Nanobody substitutions against a Kosmotogaceae HipA N-terminal subdomain 1 protein

The target was a HipA N-terminal subdomain 1 domain-containing protein from Kosmotogaceae.

Target sequence: MRKAVLYYRAEPDRKIPIGFLVFDGKHYSFEYDETALKNSETSSLIDILPFSRQTVTYSNKLFPFFSRRLPDKKRRDYHTILDRFGIRNNAELELLFVNNGRLPTDNFEITEIR

Starting nanobody: QVQLVESGGGLVQAGGSLRLSCTASGRTFSLASMAWFRQAPGKERDRVSAINLLTGTTWYHDSVKGRFTISRDNAKNTVYLQMNSLKPEDTAVYYCAAKTSFLGDKPESYQYWGQGTQVTVSS

In silico complex, binder last:
């Protein structure tokens, strides 16, 4: 079982938990943080995200919100990238965690919990 | 299967303190959140405090904020409730509860329960 927290970087020194990504070996699941749903600062951020506010969202594949942060699997150098980071298993999750899933276009980040 | 065992209840005078403990055993890796509930005679079981086991984030019912502190010791799979400045209205059976999902604040959301421990606060 792999677990991660989706954070929003509200300020350079402050990140707010938004939700939880879990992989059980077969399925991905996502749930929002209870406090984030009730907090006026984060509730409007949640309105634009593609996950259910009331229930767990499930998928057989990594959700597009997360997978769009990864190098395209069809790149010719995809396996070279994996080798450079020493990635042998769970390539999508490992790639997601390499730079905390950051994109220059938003303030989300993802941190794995051990 | 997860088992929860509470301890630390008892009789205390108003203004006093108690520390409740809850130790989890079994398949604890699946747990997402733990909480303390309380139930006074003739009342519903209400959530007093909760802790997210991934982030350490805590929640408190307004009636106990500033007086109660929830904490955890991951090495011992134990969650604590430090109860200070106790009032007669805190008298209840206190239950430790745990769930595998992150949402839900009602008893129905919790899969695992301890046996309960009595806390009695005399005036």
């Amino acid at each position: 079982m792999r677990k991660a927290v989706l954070y929003y970087r509200a300020e350079p020194d402050r990140k707010i938990p938004i939700g939880f990504l879990v992989f059980d070996g077969k399925h991905y699941s996502f749930e929002y943080d209870e406090t984030a749903l009730k907090n006026s600062e984060t509730s409007s951020l949640i309105d634009i995200l593609p996950f259910s506010r009331q229930t767990v969202t499930y998928s057989n594949k990594l959700f597009p919100f997360f997978s769009r942060r990864l190098p395209d699997k069809k790149r010719r150098d995809y396996h070279t990238i994996l080798d450079r980071f020493g990635i042998r298993n769970n390539a999508e999750l490992e790639l997601l965690f390499v730079n905390n899933g950051r994109l220059p276009t938003d303030n989300f980040e993802i941190t794995e919990i051990r | 299967q997860v088992q929860l065992v509470e301890s630390g209840g008892g009789l205390v005078q108003a203004g006093g303190s108690l520390r409740l403990s809850c130790t989890a055993s079994g398949r604890t890796f699946s747990l997402a959140s733990m909480a303390w509930f309380r139930q006074a005679p003739g009342k519903e079981r209400d959530r007093v405090s909760a802790i997210n086991l991934l982030t350490g984030t805590t929640w408190y019912h307004d009636s106990v904020k500033g007086r109660f502190t929830i904490s955890r010791d991951n090495a011992k799979n134990t969650v604590y409730l430090q109860m200070n400045s106790l009032k007669p209205e805190d008298t209840a059976v206190y239950y430790c509860a745990a769930k595998t999902s992150f949402l839900g604040d009602k008893p129905e959301s919790y899969q695992y329960w301890g046996q309960g421990t009595q806390v009695t606060v005399s005036s």

The site lay mainly on target strands carrying Lys3, Val5, Pro17, Phe20 and Glu31, with adjoining loops and a helical stretch around Glu34. All structures and binding effects described here were predicted by computation, and none was measured. Residues were numbered sequentially along each chain, not by an antibody scheme. Each mutant was built from and compared with the incumbent, the best design up to that point.

1. The substitution p.Thr57Arg replaced a CDR2 threonine that only grazed target Pro17. The mutant scored below the starting design and was set aside. It could not be placed reliably on the target, so there were no contacts to explain the loss.

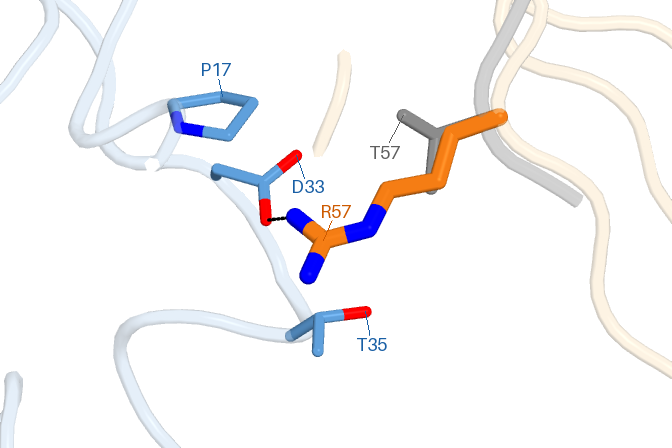
Binder p.Thr57Arg with target Pro17, Asp33 and Thr35, showing the old side chain in gray, the new one in orange and target residues in blue. These views use one predicted model apiece and draw its polar contacts as dashes; some don't hold up in repeat predictions, and the text doesn't count them.

2. Also in CDR2, p.Thr55Leu changed a residue resting against target Val5, Pro17 and Phe20. Predicted affinity increased, and this mutant became the incumbent. Leu55 met the same residues, and its larger, wholly nonpolar side chain probably suited that hydrophobic patch better. The gain came although binder Arg47 lost its salt bridge to target Glu34 and binder Asn52 its packing against target Phe20.

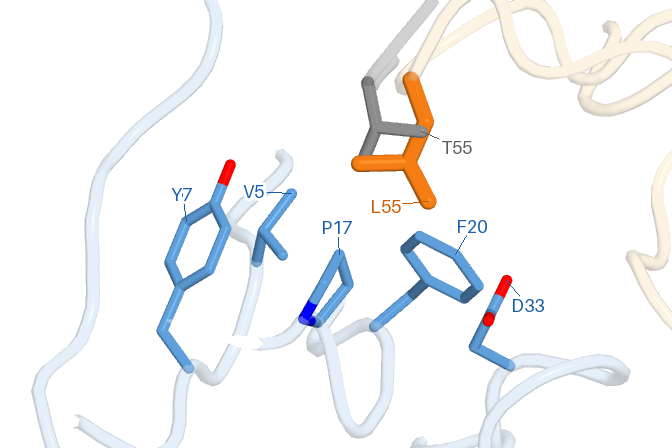
Binder p.Thr55Leu with target Val5, Tyr7, Pro17, Phe20 and Asp33.

3. In CDR3, p.Phe102Arg replaced a residue that lay against target Phe20 and Glu31 and made a backbone hydrogen bond to that glutamate. Computed binding went down sharply, so Phe102 stayed. No dependable pose emerged. A flexible, charged side chain was probably a poor substitute for a flat ring beside target Phe20.

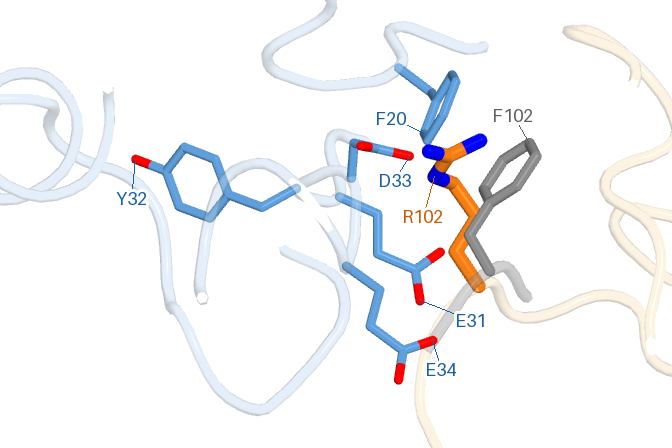
Binder p.Phe102Arg, overlaid on the incumbent's pose, with target Phe20, Glu31, Tyr32, Asp33 and Glu34.

4. The substitution p.Ser101Pro altered a CDR3 serine in slight contact with target Glu31 and Val56. This mutant scored far below the incumbent and was dropped. Its placement was uncertain, but proline restricts the backbone and may have distorted the loop carrying binder Phe102.

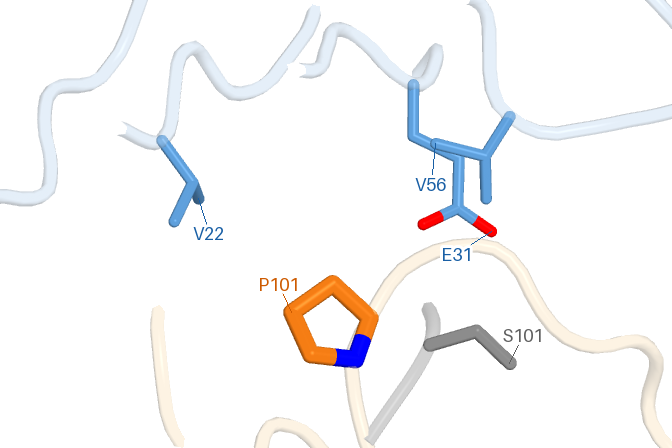
Binder p.Ser101Pro, overlaid on the incumbent's pose, with target Val22, Glu31 and Val56.

5. In CDR1, p.Ser30Ile replaced a serine that brushed target Met1 and Lys3. Predicted affinity was essentially unchanged, and the incumbent stood. Ile30 settled against target Met1, but packing at the very end of the target chain apparently added little.

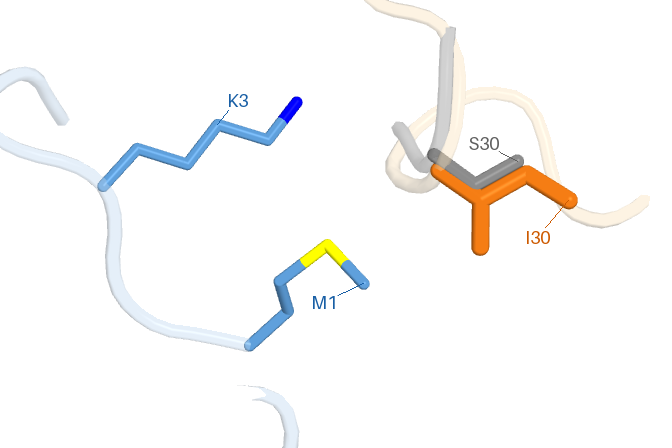
Binder p.Ser30Ile with target Met1 and Lys3.

6. With p.Phe102Leu, an aliphatic side chain replaced the ring that contacted target Phe20 and Glu31. Predicted affinity was much lower, and Phe102 was retained. The mutant had no well-defined binding position. Since leucine is also nonpolar, the size or flatness of the ring seemed to matter beyond its hydrophobicity.

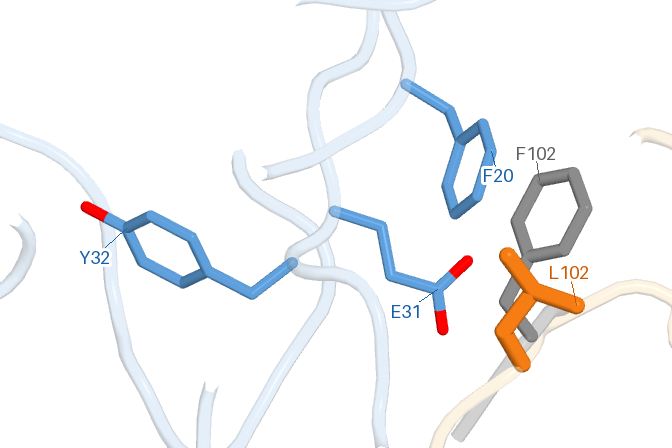
Binder p.Phe102Leu with target Phe20, Glu31 and Tyr32.

7. This mutant combined p.Ser101Gly and p.Leu103Phe in CDR3. Ser101 had lightly touched target Glu31 and Val56, while Leu103 had a backbone hydrogen bond to target Glu31 and leaned on target Glu34 and Leu37. The pair was expected to hurt binding badly and was discarded. No reliable complex was obtained. Glycine may have loosened the loop, or phenylalanine may have crowded the site, but their effects could not be separated.

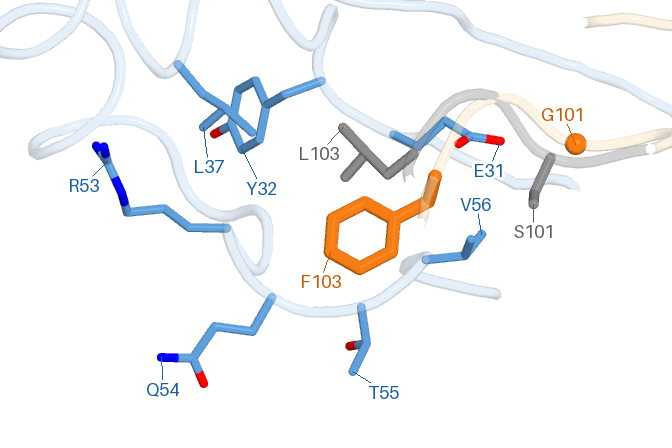
Binder p.Leu103Phe and p.Ser101Gly with target Glu31, Tyr32, Leu37 and Arg53 through Val56.

8. The CDR1 substitution p.Leu31Phe enlarged a residue that just reached target Lys3. Computed binding went down, and Leu31 remained. Phe31 made the same marginal contact, which left the decline unexplained.

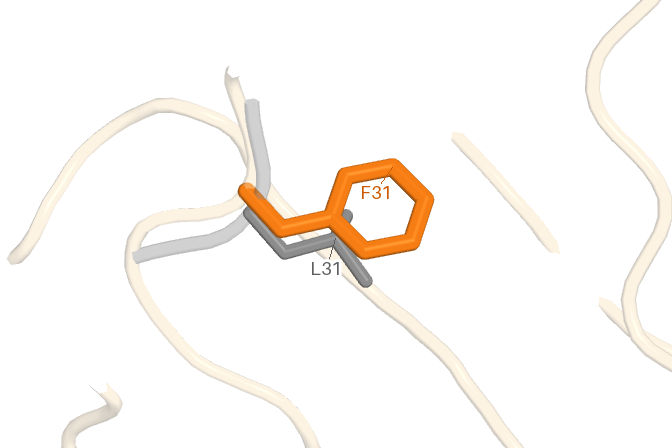
Binder p.Leu31Phe, with no target residue near enough to be drawn.

9. The substitution p.Leu103Ile put an isomer in place of the leucine that sat against target Glu34 and Leu37 and shared a backbone hydrogen bond with target Glu31. Predicted affinity decreased steeply, leaving the incumbent in place. The new contacts could not be established. Isoleucine branches closer to the backbone, which may have disturbed both the packing and the hydrogen bond.

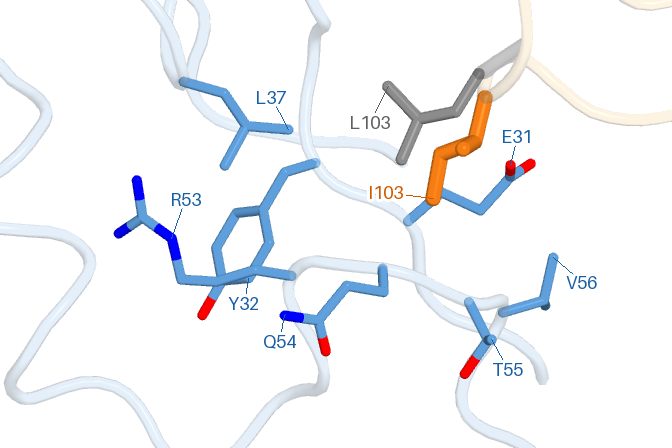
Binder p.Leu103Ile with target Glu31, Tyr32, Leu37 and Arg53 through Val56.

10. In CDR1, p.Phe29Asp replaced a residue that packed against target Met1 and made a backbone hydrogen bond to target Lys3. The mutant scored above the incumbent and succeeded it, carrying Asp29 alongside Leu55. Asp29 kept the hydrogen bond and gave up the packing. Its negative charge may have suited the surroundings of target Lys3, although no salt bridge appeared.

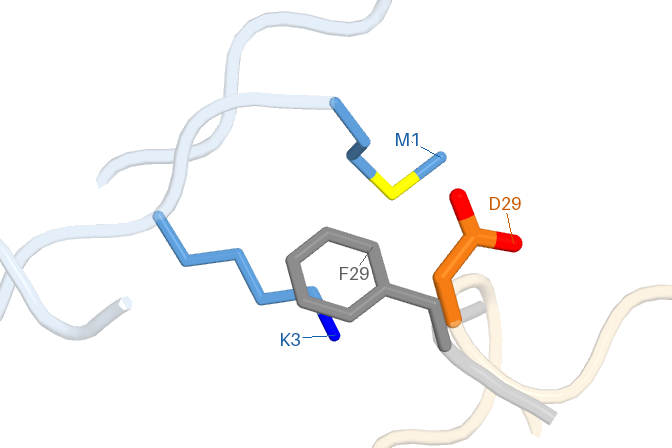
Binder p.Phe29Asp with target Met1 and Lys3.

11. Two arginines entered together through p.Thr57Arg and p.Ser101Arg. Thr57 had no consistent partner at this stage, and Ser101 only skimmed target Glu31 and Val56. Computed binding went up, and both substitutions were carried forward. Arg57 formed a salt bridge with target Asp33 and both hydrogen-bonded to and packed against target Thr35. Arg101 lay on target Val56 and hydrogen-bonded to target Tyr58, while binder Leu54 gained contact with target Ile113. The long side chains probably reached partners that the short ones could not, though neither could be credited alone. Because p.Thr57Arg by itself had lowered predicted affinity in the starting design, its value seemed to depend on the other residues present.

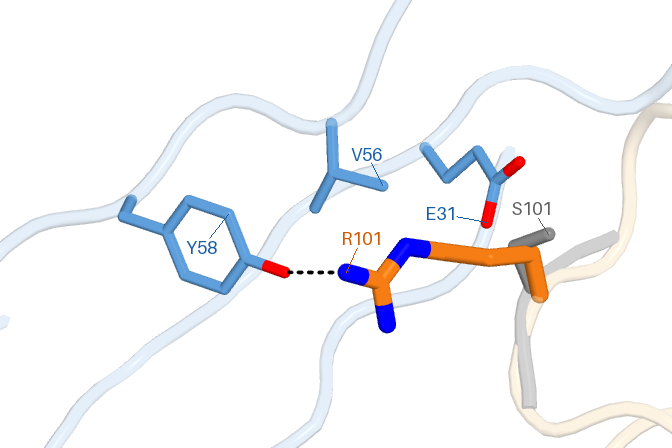
Binder p.Ser101Arg with target Glu31, Val56 and Tyr58.

12. The reversion p.Leu55Thr removed the leucine covering target Val5, Pro17 and Phe20. Predicted affinity was far lower, so Leu55 was kept. Thr55 touched the same residues, binder Leu54 gained contact with target Val5, and binder Asp105 came close to the similarly charged target Glu34. That repulsion may have contributed, but this result and mutant 2 both suggested that leucine filled the nonpolar patch better.

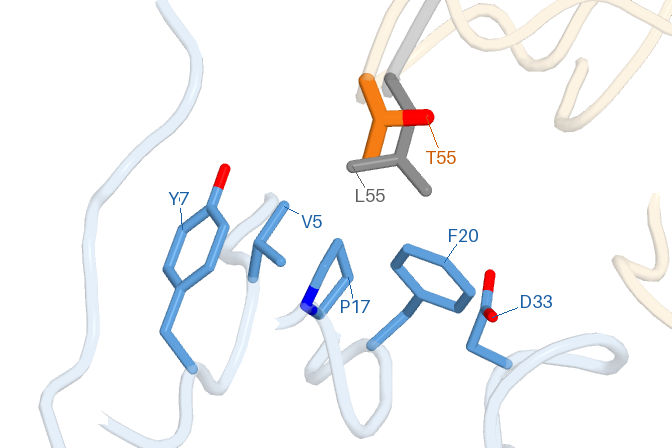
Binder p.Leu55Thr with target Val5, Tyr7, Pro17, Phe20 and Asp33.

13. With p.Leu103Pro, proline replaced a residue that now nestled against target Glu31, Glu34 and Leu37 and still had its backbone hydrogen bond to Glu31. The mutant scored far below the incumbent and went no further. Its pose was unresolved. Proline lacks both an amide hydrogen and leucine's reach, so backbone bonding and packing could each have suffered.

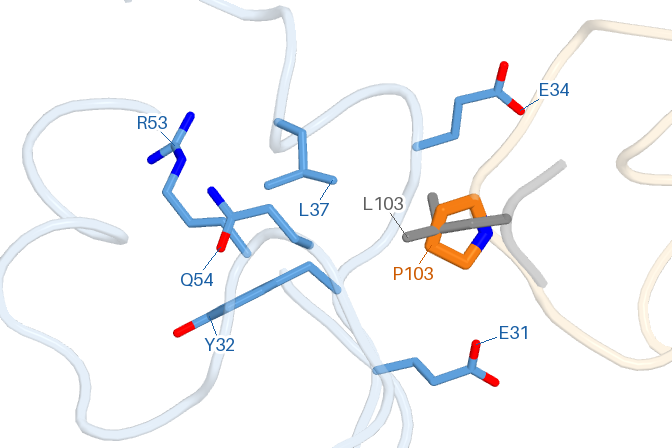
Binder p.Leu103Pro with target Glu31, Tyr32, Glu34, Leu37, Arg53 and Gln54.

14. The substitutions p.Ser30Tyr in CDR1 and p.Asn52Ala in CDR2 changed residues with only faint contacts, the first to target Met1 and the second to target Phe20 and Asp33. Computed binding went down greatly, and neither was kept. With no trustworthy pose, the cause remained open. Tyrosine's bulk or the loss of a loop-shaping asparagine could have been responsible.

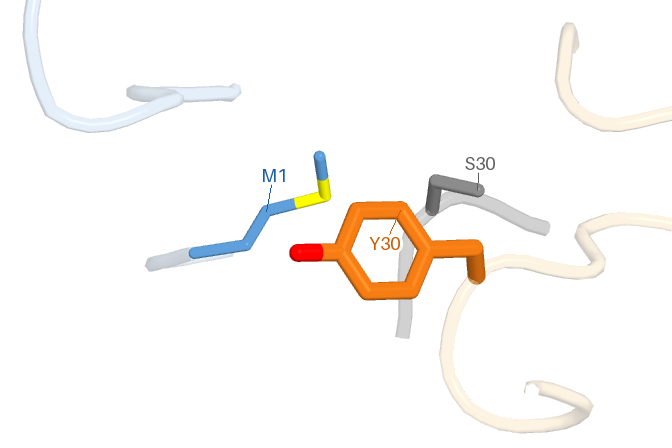
Binder p.Ser30Tyr with target Met1.

15. In CDR2, p.Leu54Ile reshaped a side chain lying against target Lys3, Phe20 and Ile113. The mutant scored about level with the incumbent, which was retained. Ile54 packed against target Phe20 and Ile113 but no longer Lys3, and binder Arg101 gained a salt bridge to target Glu31. These changes may have offset each other, or each may have mattered little.

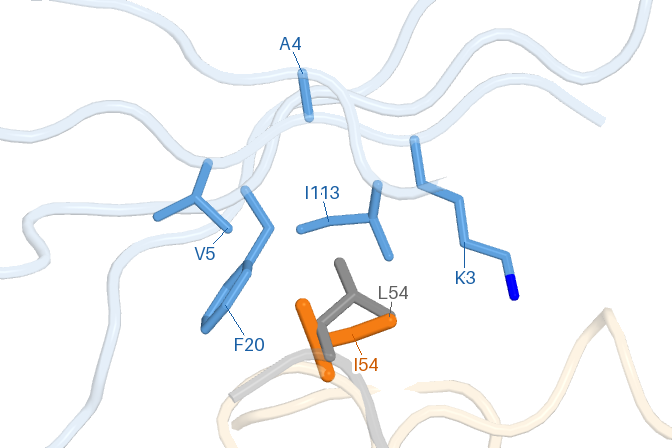
Binder p.Leu54Ile with target Lys3, Ala4, Val5, Phe20 and Ile113.

16. This mutant paired p.Asp29Phe with p.Phe102Tyr. Asp29 had a backbone hydrogen bond to target Lys3, and Phe102 had one to target Glu31 while resting on that residue and target Phe20. The combination was expected to hurt binding and was not adopted. All those contacts persisted, Phe29 regained target Met1, and binder Leu54 picked up target Val5. Undoing the gain of mutant 10 might have accounted for the decline, so the effect of the tyrosine hydroxyl remained unknown.

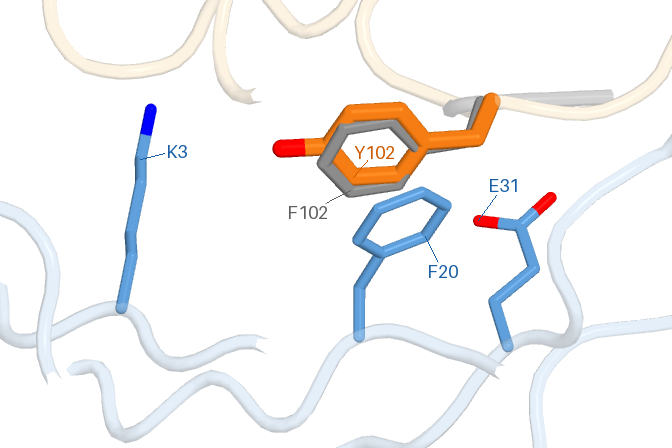
Binder p.Phe102Tyr with target Lys3, Phe20 and Glu31.

17. The substitution p.Arg57Leu put a nonpolar residue in place of the arginine that engaged target Asp33 and Thr35. Predicted affinity decreased sharply, and Arg57 stayed. Leu57 packed against target Pro17 instead. Elsewhere, binder Arg47 regained its salt bridge to target Glu34, and binder Leu103 shifted from target Leu37 to target Thr55. These contacts apparently could not replace the salt bridge and hydrogen bond of Arg57.

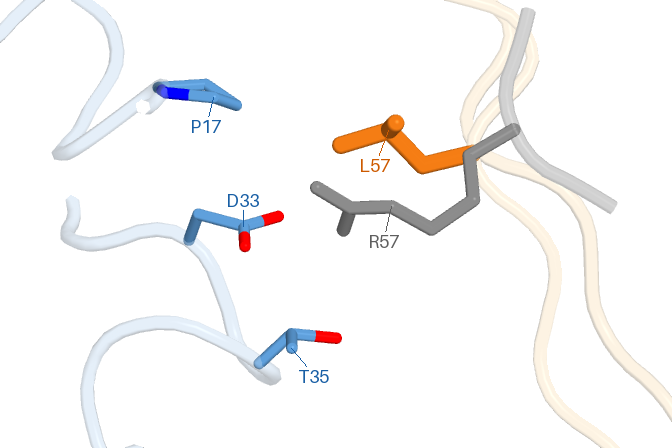
Binder p.Arg57Leu with target Pro17, Asp33 and Thr35.

18. With p.Arg57His, a polar ring replaced the same partner of target Asp33 and Thr35. The mutant scored far below the incumbent and was set aside. His57 made only glancing contact with target Pro17. Being shorter and mostly uncharged at neutral pH, histidine probably lacked the reach and charge to pair with target Asp33.

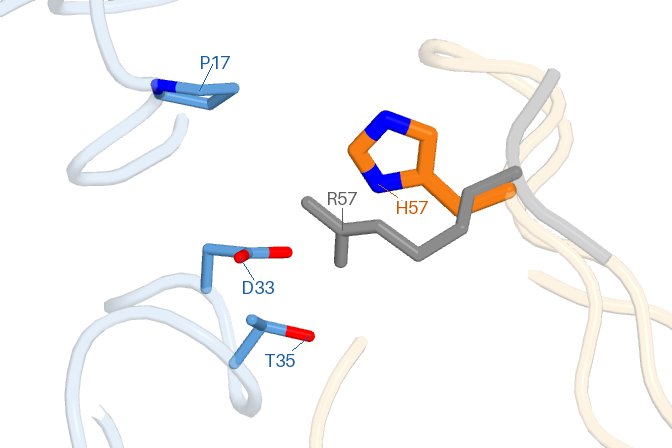
Binder p.Arg57His with target Pro17, Asp33 and Thr35.

The best design overall was mutant 11, which carried p.Phe29Asp, p.Thr55Leu, p.Thr57Arg and p.Ser101Arg. Its predicted affinity was far higher than that of the starting nanobody, and its interface was modelled with confidence.

Final sequence: QVQLVESGGGLVQAGGSLRLSCTASGRTDSLASMAWFRQAPGKERDRVSAINLLLGRTWYHDSVKGRFTISRDNAKNTVYLQMNSLKPEDTAVYYCAAKTRFLGDKPESYQYWGQGTQVTVSS

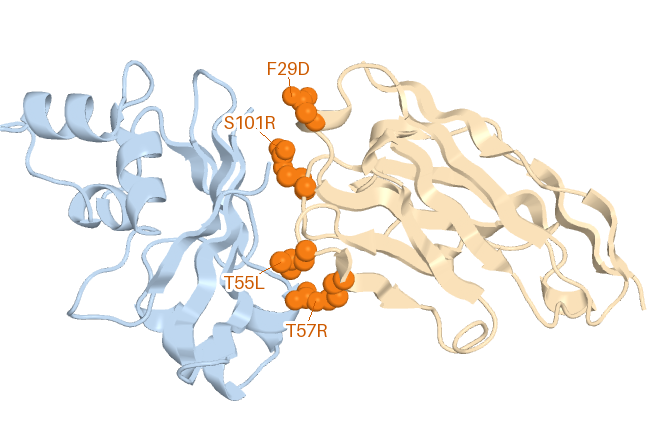
The whole final complex, with the target in pale blue, the binder in pale orange and the side chains that differ from the start as orange spheres.

The predictions favored a binder with a hydrophobic center over target Phe20 and polar contacts around it. In CDR2, that meant leucine rather than threonine at position 55, against target Val5, Pro17 and Phe20, and either leucine or isoleucine at 54, toward target Ile113. In CDR3, it meant an aromatic ring at 102, with phenylalanine best supported, and leucine at 103, both making backbone hydrogen bonds to target Glu31.

Around that center, the predictions favored binder Asp29 near target Lys3, and Arg57 reaching target Asp33 and Thr35 together with Arg101 reaching target Val56 and Tyr58. Arg57 mattered greatly in the final design despite its poor showing in the starting one, while Arg101 was never tested alone.

The predictions argued against proline at binder positions 101 and 103, isoleucine at 103, arginine or leucine at 102, leucine or histidine at 57, and phenylalanine at 31. They also disfavored the pairings of Gly101 with Phe103 and Tyr30 with Ala52. Extra packing against target Met1 brought no computed benefit.